Substitutions in an antibody Fv modelled against 8-oxo-dGTP diphosphatase

Target, 8-oxo-dGTP diphosphatase from Pasteurellaceae: MDKKIIQVAAGIIRNEFGQIYLTQRLEGQDFAQSLEFPGGKVDAGETPEQALKRELEEEIGIVALNAELYERFQFEYPTKIISFFFYLVNEWIGEPFGREGQEGFWVEQHALDAGQFPPANAKLIHRLLNETHNFI

Starting Fv: VH: EVQLVQSGAEVKKPGSSVKVSCKASGGIFSHSIISWVRQAPGQGLEWMGGILIIYDRTNYAQKFQGRVTITADESTSTAYMELSSLRSEDTAVYYCARLGGGRRSPGTISWGQGTLVTVSS VL: NFMLTQPHSVSESPGKTVTISCTRSSGKISRFAVYWYQQRPGSAPTTVIYRDKKRPSGVPDRFSGSIDSSSNSASLTISGLKTEDEADYYCQSQGNDIIYRVFGGGTKLTVL

The two are predicted to dock like this:
Amino acid sequence: MDKKIIQVAAGIIRNEFGQIYLTQRLEGQDFAQSLEFPGGKVDAGETPEQALKRELEEEIGIVALNAELYERFQFEYPTKIISFFFYLVNEWIGEPFGREGQEGFWVEQHALDAGQFPPANAKLIHRLLNETHNFI
Amino acid sequence: EVQLVQSGAEVKKPGSSVKVSCKASGGIFSHSIISWVRQAPGQGLEWMGGILIIYDRTNYAQKFQGRVTITADESTSTAYMELSSLRSEDTAVYYCARLGGGRRSPGTISWGQGTLVTVSS
Amino acid sequence: NFMLTQPHSVSESPGKTVTISCTRSSGKISRFAVYWYQQRPGSAPTTVIYRDKKRPSGVPDRFSGSIDSSSNSASLTISGLKTEDEADYYCQSQGNDIIYRVFGGGTKLTVL
Repeated sequence: MDKKIIQVAAGIIRNEFGQIYLTQRLEGQDFAQSLEFPGGKVDAGETPEQALKRELEEEIGIVALNAELYERFQFEYPTKIISFFFYLVNEWIGEPFGREGQEGFWVEQHALDAGQFPPANAKLIHRLLNETHNFI
Repeated sequence: EVQLVQSGAEVKKPGSSVKVSCKASGGIFSHSIISWVRQAPGQGLEWMGGILIIYDRTNYAQKFQGRVTITADESTSTAYMELSSLRSEDTAVYYCARLGGGRRSPGTISWGQGTLVTVSS
Repeated sequence: NFMLTQPHSVSESPGKTVTISCTRSSGKISRFAVYWYQQRPGSAPTTVIYRDKKRPSGVPDRFSGSIDSSSNSASLTISGLKTEDEADYYCQSQGNDIIYRVFGGGTKLTVL
């Protein structure tokens, strides 16, 4: 019996200061204080990039002007497999804010802590931490 | 700094059309939403419509649907608003306003100086 | 498809604090960016608050914005009122489409 595969697209929104925009649900205790990259499920008839752009406007009120595939991987959960598409977004219109009841904040890329994210993100967080970038 | 410079005042007859221009300087023009907002004498600000330039995506206030057309010319960094079937109640100052944002430019709004359009017989 | 309601006028003495409200008729105000504009007679509007509570460069820190989810409203607060603050003030918010905007009816601030 094959597990269902769900496609998810998420954005790494990085400003010129090397900070990444992350979200967290305001209901706190019920969500184990996990941080999230903004994004969501890919709908039927969409590419992952189309889904990302739609979700960013819906969730955080920005229009992404680019999306570069940064990391792609699958993660197996007890009842499903999630196929993640993480896109780097360097240009957008608007100012990000949580439109769906989430709290949003800018976090220094070098200060990311894999322990604050779901286990599925560990490889991604490692990659972001290991990048050598000159931040302005 | 983003600056918006609009075309000069116009006097029009009822039933005619007017096309107001809004030339942007500073920033990347296509990385903008340009809104058009009018203000009749002694009245408040009224949103007419806007354009997300990079995708040529427009949205118009229901009141103006069918009479207003908003366009942009990336080669001249200029947005346009055309209002047709003019009536005396269309006498107003017409403003453009630019929403920028992104990596280097927070989502702030800059205003043009306004263009007086007078509709009289 | 919503309205923003502001008081028609407010007044206060120099040096005091005034708050101008902006109530959204439908949809949660906290889910949409709120902007505040100042317009002096004969002039174009200028932005004094963007994205709920942020100030553009050059706007004094005595201007502040806030959101009250329980009353579904935004507020502009001006402390240390000066006579040059006498102007019309408009709030603006957006709908689900980032292009779609609605303005409040405007509030005339008189500094006595």

The site consisted mostly of loops, with N15, W92 and I93 on strands and E57 on a helix. Target residues carry no prefix, while H: and L: mark the heavy and light chains, each numbered sequentially. Initially, CDR-H1 and CDR-H2 covered the hydrophobic V63, L65 and I93, CDR-H3 lay against N15, E16, N90 and W92, and the light chain met E57, V63, E95, F97 and R99. All structures and outcomes are model predictions, plausible but untested by experiment. Each candidate was compared with the parent, the best design up to that point.

Candidate 1, H:L52Y + H:Y55M, replaced CDR-H2 residues that rested on V63, the tyrosine also hydrogen bonding to the A64 backbone. The pair was predicted to be highly detrimental to binding, and the parent was kept. The model could not place this Fv reliably, so no contacts explained the loss.

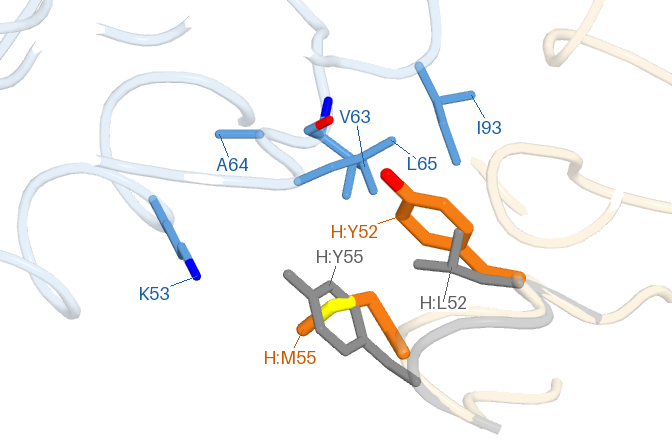
H:L52Y + H:Y55M overlaid on the parent's pose near V63, A64 and L65, with old side chains gray, new ones orange and target residues blue. In every panel, a dashed line is a polar contact in that particular model; the text counts only contacts that most of the models share.

Candidate 2, L:N96D + L:I98R, altered CDR-L3, where L:N96 grazed E57 and R99, and L:I98 touched V63 and bonded through its backbone to E57. It was expected to grip about as firmly as the parent and was set aside. L:R98 formed a salt bridge with E57 while H:R57 lost its own, suggesting that one arginine merely displaced another.

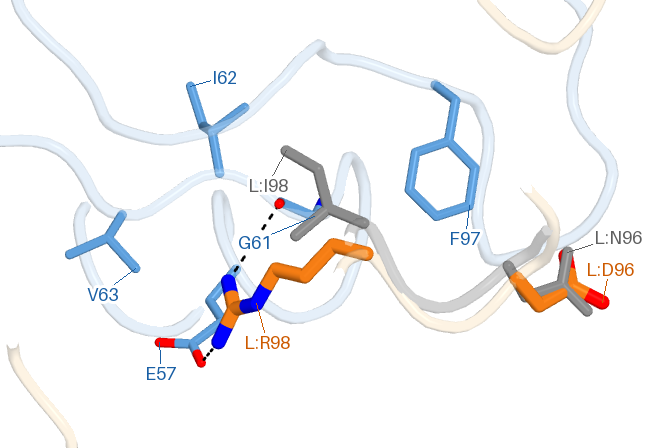
L:N96D + L:I98R near E57, V63 and F97, with the parent overlaid on the new pose.

Candidate 3, H:R103G + L:K54Y, removed a CDR-H3 arginine lying against N15, E16, N90 and W92, and a CDR-L2 lysine paired with E95. The predicted binding outlook was strongly positive, and this became the parent. Both new residues made only faint contact, L:Y54 with Q19, but the pose shifted. H:R104 gained a backbone hydrogen bond with N90, L:Y35 bonded to E95, and H:L52 reached I93. Glycine may have let the loop backbone settle closer, although neither substitution was tested alone.

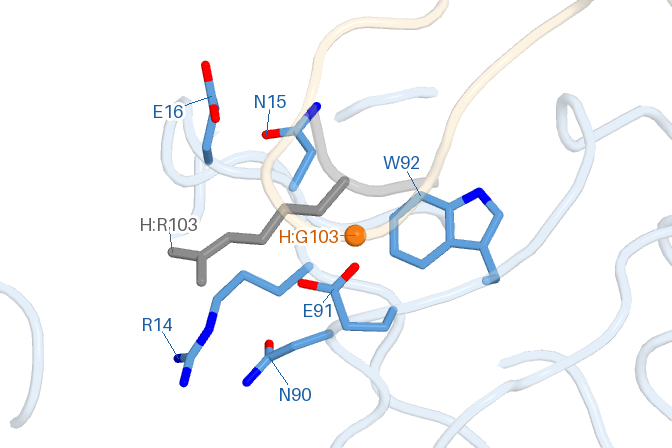
H:R103G beside N15, E16, N90 and W92.

Candidate 4, H:G101L, added a side chain where CDR-H3 had only brushed W92 and I93. It was predicted to benefit binding and was carried forward. The leucine lay against E91, probably filling spare room along the nonpolar stem of the glutamate.

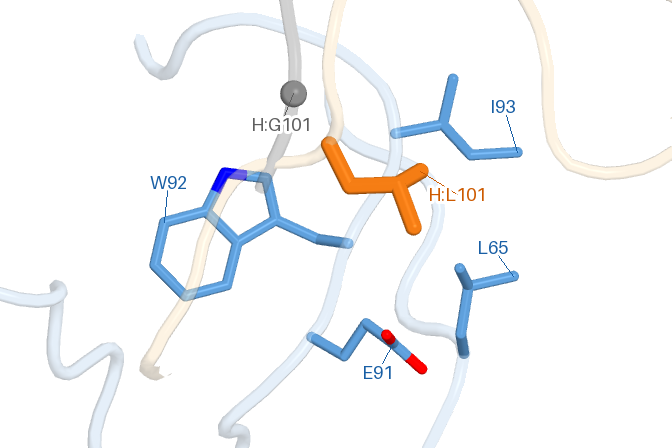
H:G101L among L65, E91, W92 and I93.

Candidate 5, L:G95S, changed a CDR-L3 glycine in marginal contact with F97. The modelled grip was essentially unchanged, and the parent stood. Serine remained just as peripheral, and new packing of H:I54 on I93 and L:Q94 on F97 brought no evident advantage.

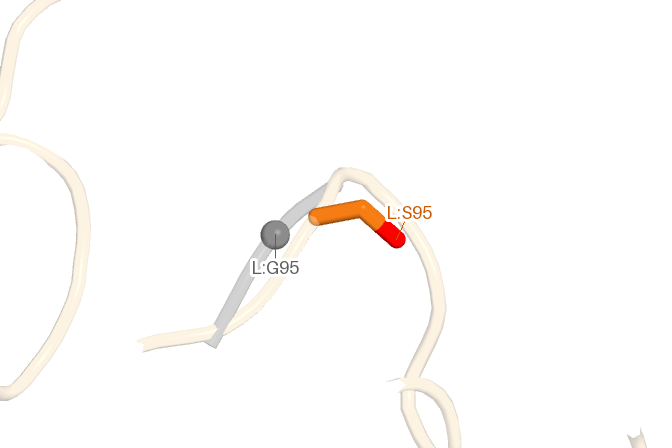
L:G95S, with no target residue near enough to be drawn.

Candidate 6, H:G102S, replaced a CDR-H3 glycine whose backbone was hydrogen bonded to that of W92. The computed outlook was negative, and the substitution was dropped. Serine kept the bond and packed against W92, but H:P106 lost its packing on E16 and L:R51 its salt bridge with E95. A small polar side chain perhaps offered too little to offset these losses.

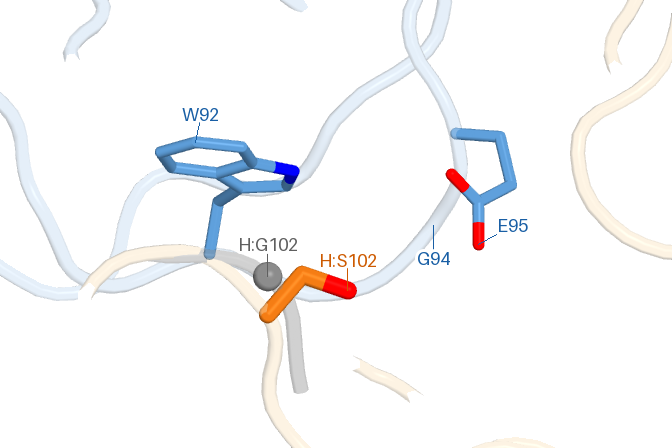
H:G102S next to W92, G94 and E95.

Candidate 7, H:G103S, changed the neighbouring glycine, which by then shared a backbone hydrogen bond with E16. It was predicted to harm binding severely and was rejected. Serine retained that bond, touched W92 and bonded to the N90 backbone, but H:R104 lost its backbone bond to N90, and L:Y50 and L:R51 lost polar contacts with E16. Even a small side chain here appeared to unseat the loop.

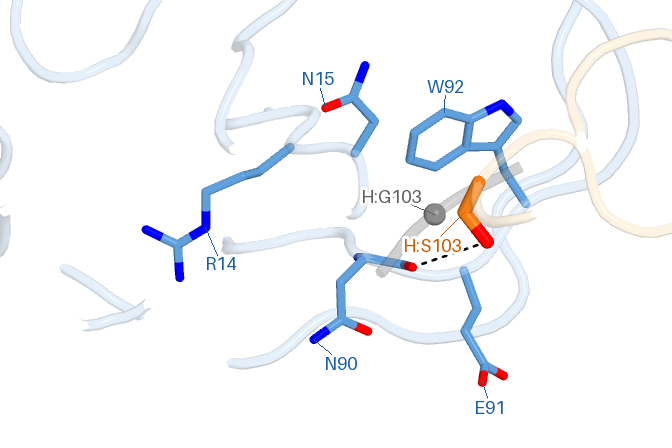
H:G103S facing N15, N90 and W92.

Candidate 8, H:G102M + L:I98M, replaced the glycine bonded to W92 and a CDR-L3 isoleucine then resting on I62 and G94. The resulting Fv was expected to hold the target more firmly and became the parent. H:M102 preserved the backbone bond while extending over W92, G94 and E95, and L:M98 spread across E57, G61, I62 and V63. The losses seen with H:G102S recurred, but the long, flexible methionines plausibly buried enough surface to outweigh them. Their separate contributions were unresolved.

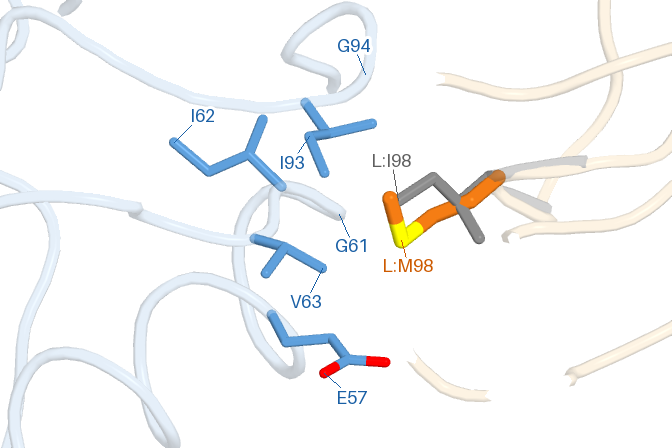
L:I98M alongside E57, G61, I62, V63 and G94.

Candidate 9, H:S30M + L:R51H, exchanged a CDR-H1 serine at the edge of I93 and a CDR-L2 arginine that paired with E16 and leaned on E95. The predicted outlook was neutral, leaving the parent in place. H:M30 stayed marginal, while L:H51 hydrogen bonded to E95 and W106 and packed against the latter, possibly compensating for the lost salt bridge.

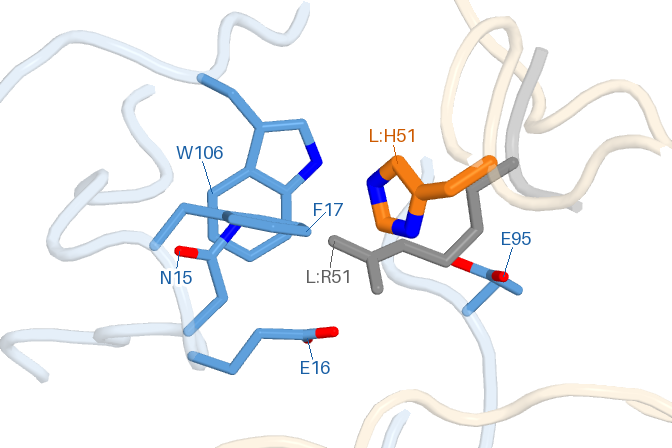
L:R51H near E16, E95 and W106.

Candidate 10, H:G103A + L:Y50T, altered the glycine bonded to E16 and a framework tyrosine that skimmed E16 and F17. The pair was computed to be very damaging to binding and was discarded. L:T50 made no lasting contact. H:A103 pressed against N90 and W92, and H:R104 lost its hold on N90. The resemblance to H:G103S suggested crowding at H:103, though the framework change may have contributed.

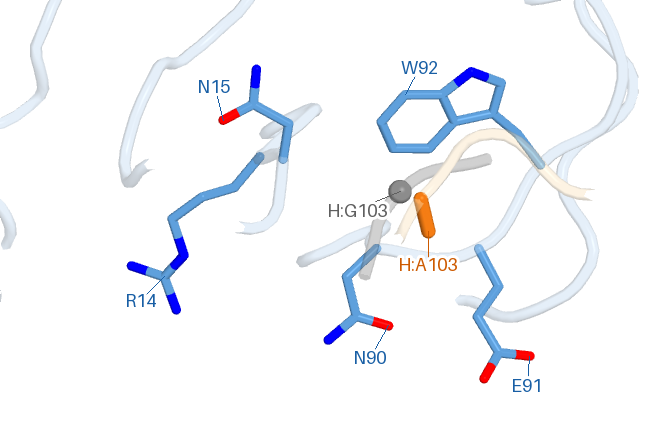
H:G103A beside N90, E91 and W92.

Candidate 11, H:S32K + H:P106N, replaced a CDR-H1 serine and a CDR-H3 proline that lightly touched I93 and E16, respectively. Its modelled grip was far weaker, so the parent remained. Neither new residue engaged the target steadily, H:L101 lost its packing on E91 and W92, and H:M102 lost its bond to W92. The original residues may have supported loop shape, proline by restricting the backbone.

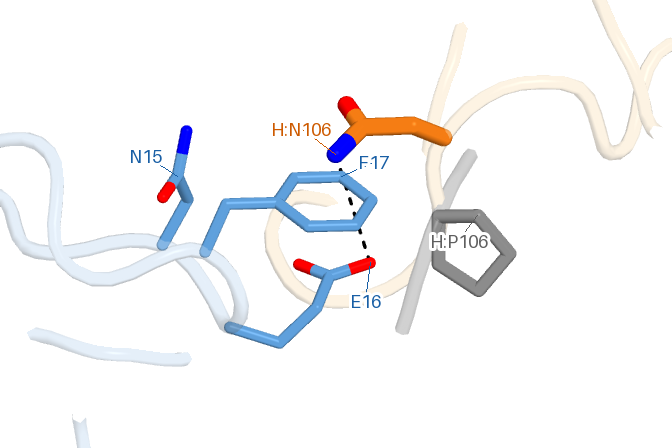
H:P106N near N15, E16 and F17.

Candidate 12, L:Q94P + L:M98I, removed a CDR-L3 glutamine lying on F97 and the methionine spanning E57 and G61 to V63. The expected binding outlook was negative, and neither change was kept. Proline only grazed E95 and isoleucine packed only against G94. The reduced coverage probably cost more than a new salt bridge from L:R101 to E95 returned.

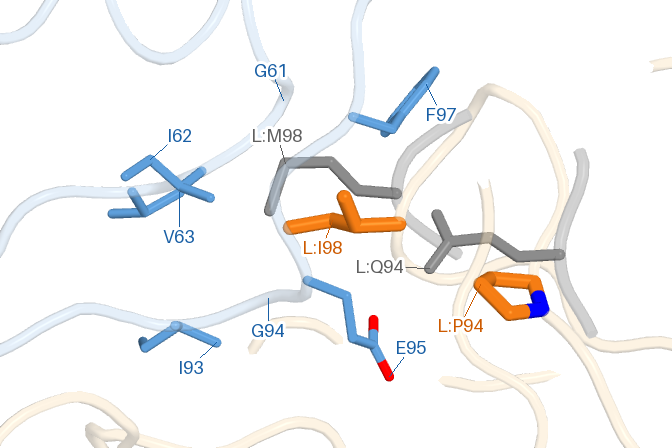
L:Q94P + L:M98I with I62, V63, G94, E95 and F97.

Candidate 13, L:Y50S + L:N96R, changed the framework tyrosine bordering E16 and F17, and a CDR-L3 asparagine that touched R99 and bonded to its backbone. It was predicted to impair binding and was not adopted. L:R96 still bonded to R99 but brought like charges together, and L:S50 had no stable contact. Repulsion, loss of the aromatic ring, or both could have been responsible.

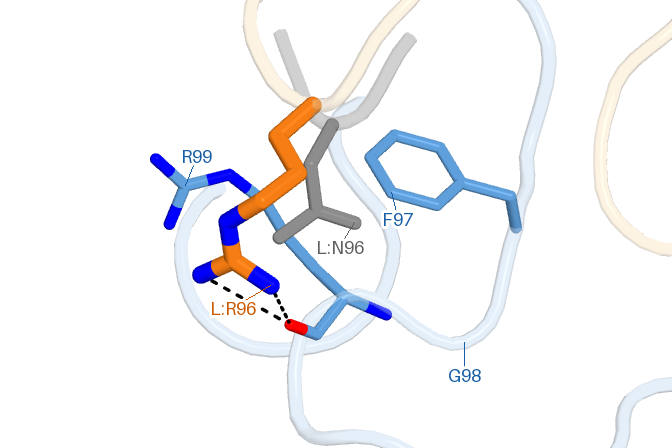
L:N96R next to F97, G98 and R99.

Candidate 14, H:L52Y + L:D97E, enlarged a CDR-H2 leucine in slight contact with V63 and I93, and a CDR-L3 aspartate just reaching F97 and R99. It was expected to grip much less firmly and was rejected. No reliable pose emerged. The same had happened with H:L52Y in candidate 1, hinting that tyrosine was too bulky there, although it was never tested alone.

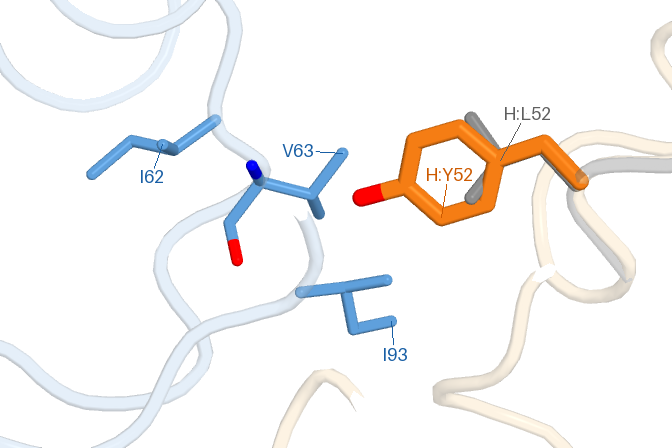
H:L52Y overlaid on the parent's pose near I62, V63 and I93.

The best design was candidate 8, carrying H:G101L + H:G102M + H:R103G + L:K54Y + L:I98M. Its interface was modelled with confidence, and its predicted binding was far better than that of the starting Fv.

Final Fv: VH: EVQLVQSGAEVKKPGSSVKVSCKASGGIFSHSIISWVRQAPGQGLEWMGGILIIYDRTNYAQKFQGRVTITADESTSTAYMELSSLRSEDTAVYYCARLGLMGRSPGTISWGQGTLVTVSS VL: NFMLTQPHSVSESPGKTVTISCTRSSGKISRFAVYWYQQRPGSAPTTVIYRDKYRPSGVPDRFSGSIDSSSNSASLTISGLKTEDEADYYCQSQGNDMIYRVFGGGTKLTVL

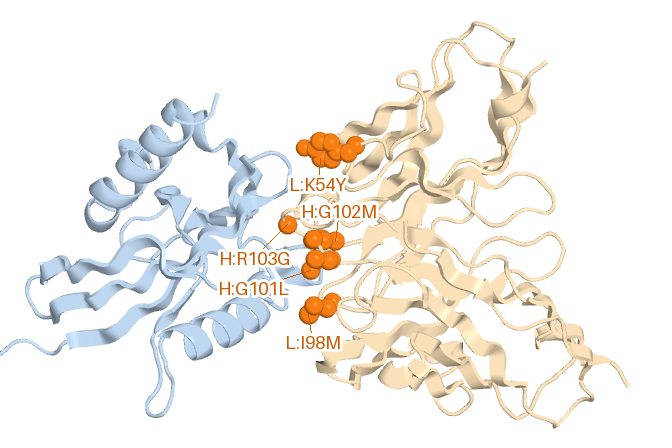
The final complex, with the target pale blue, the Fv pale orange and side chains that differ from the start as orange spheres.

Overall, the predictions favored a CDR-H3 lying close enough for backbone hydrogen bonds from H:102 to W92, H:103 to E16 and H:104 to N90. That arrangement fared best with glycine at H:103, leucine at H:101 against L65, E91 and W92, and methionine at H:102 in combination with methionine at L:98, which covered E57 and G61 to V63. Around this core, H:H31, H:I33, H:I54 and H:Y55 covered the hydrophobic V63, L65 and I93, L:F32 and L:Q94 met F97, and L:Y54 met F17. Basic side chains matched the glutamates, H:R57 with E57, H:R104 with E91, L:R51 with E16 and L:K28 with E103, while the neutral L:Y35 and L:N96 hydrogen bonded to E95 and the R99 backbone.

The predictions disfavored serine at H:102 and even a small side chain at H:103. With less certainty, because the substitutions came in pairs, they also argued against tyrosine at H:52, proline at L:94, positive charge at L:96, a smaller residue at L:50, and replacing H:S32 or H:P106. New contacts generally did not help when the backbone bonds of CDR-H3 were lost in exchange.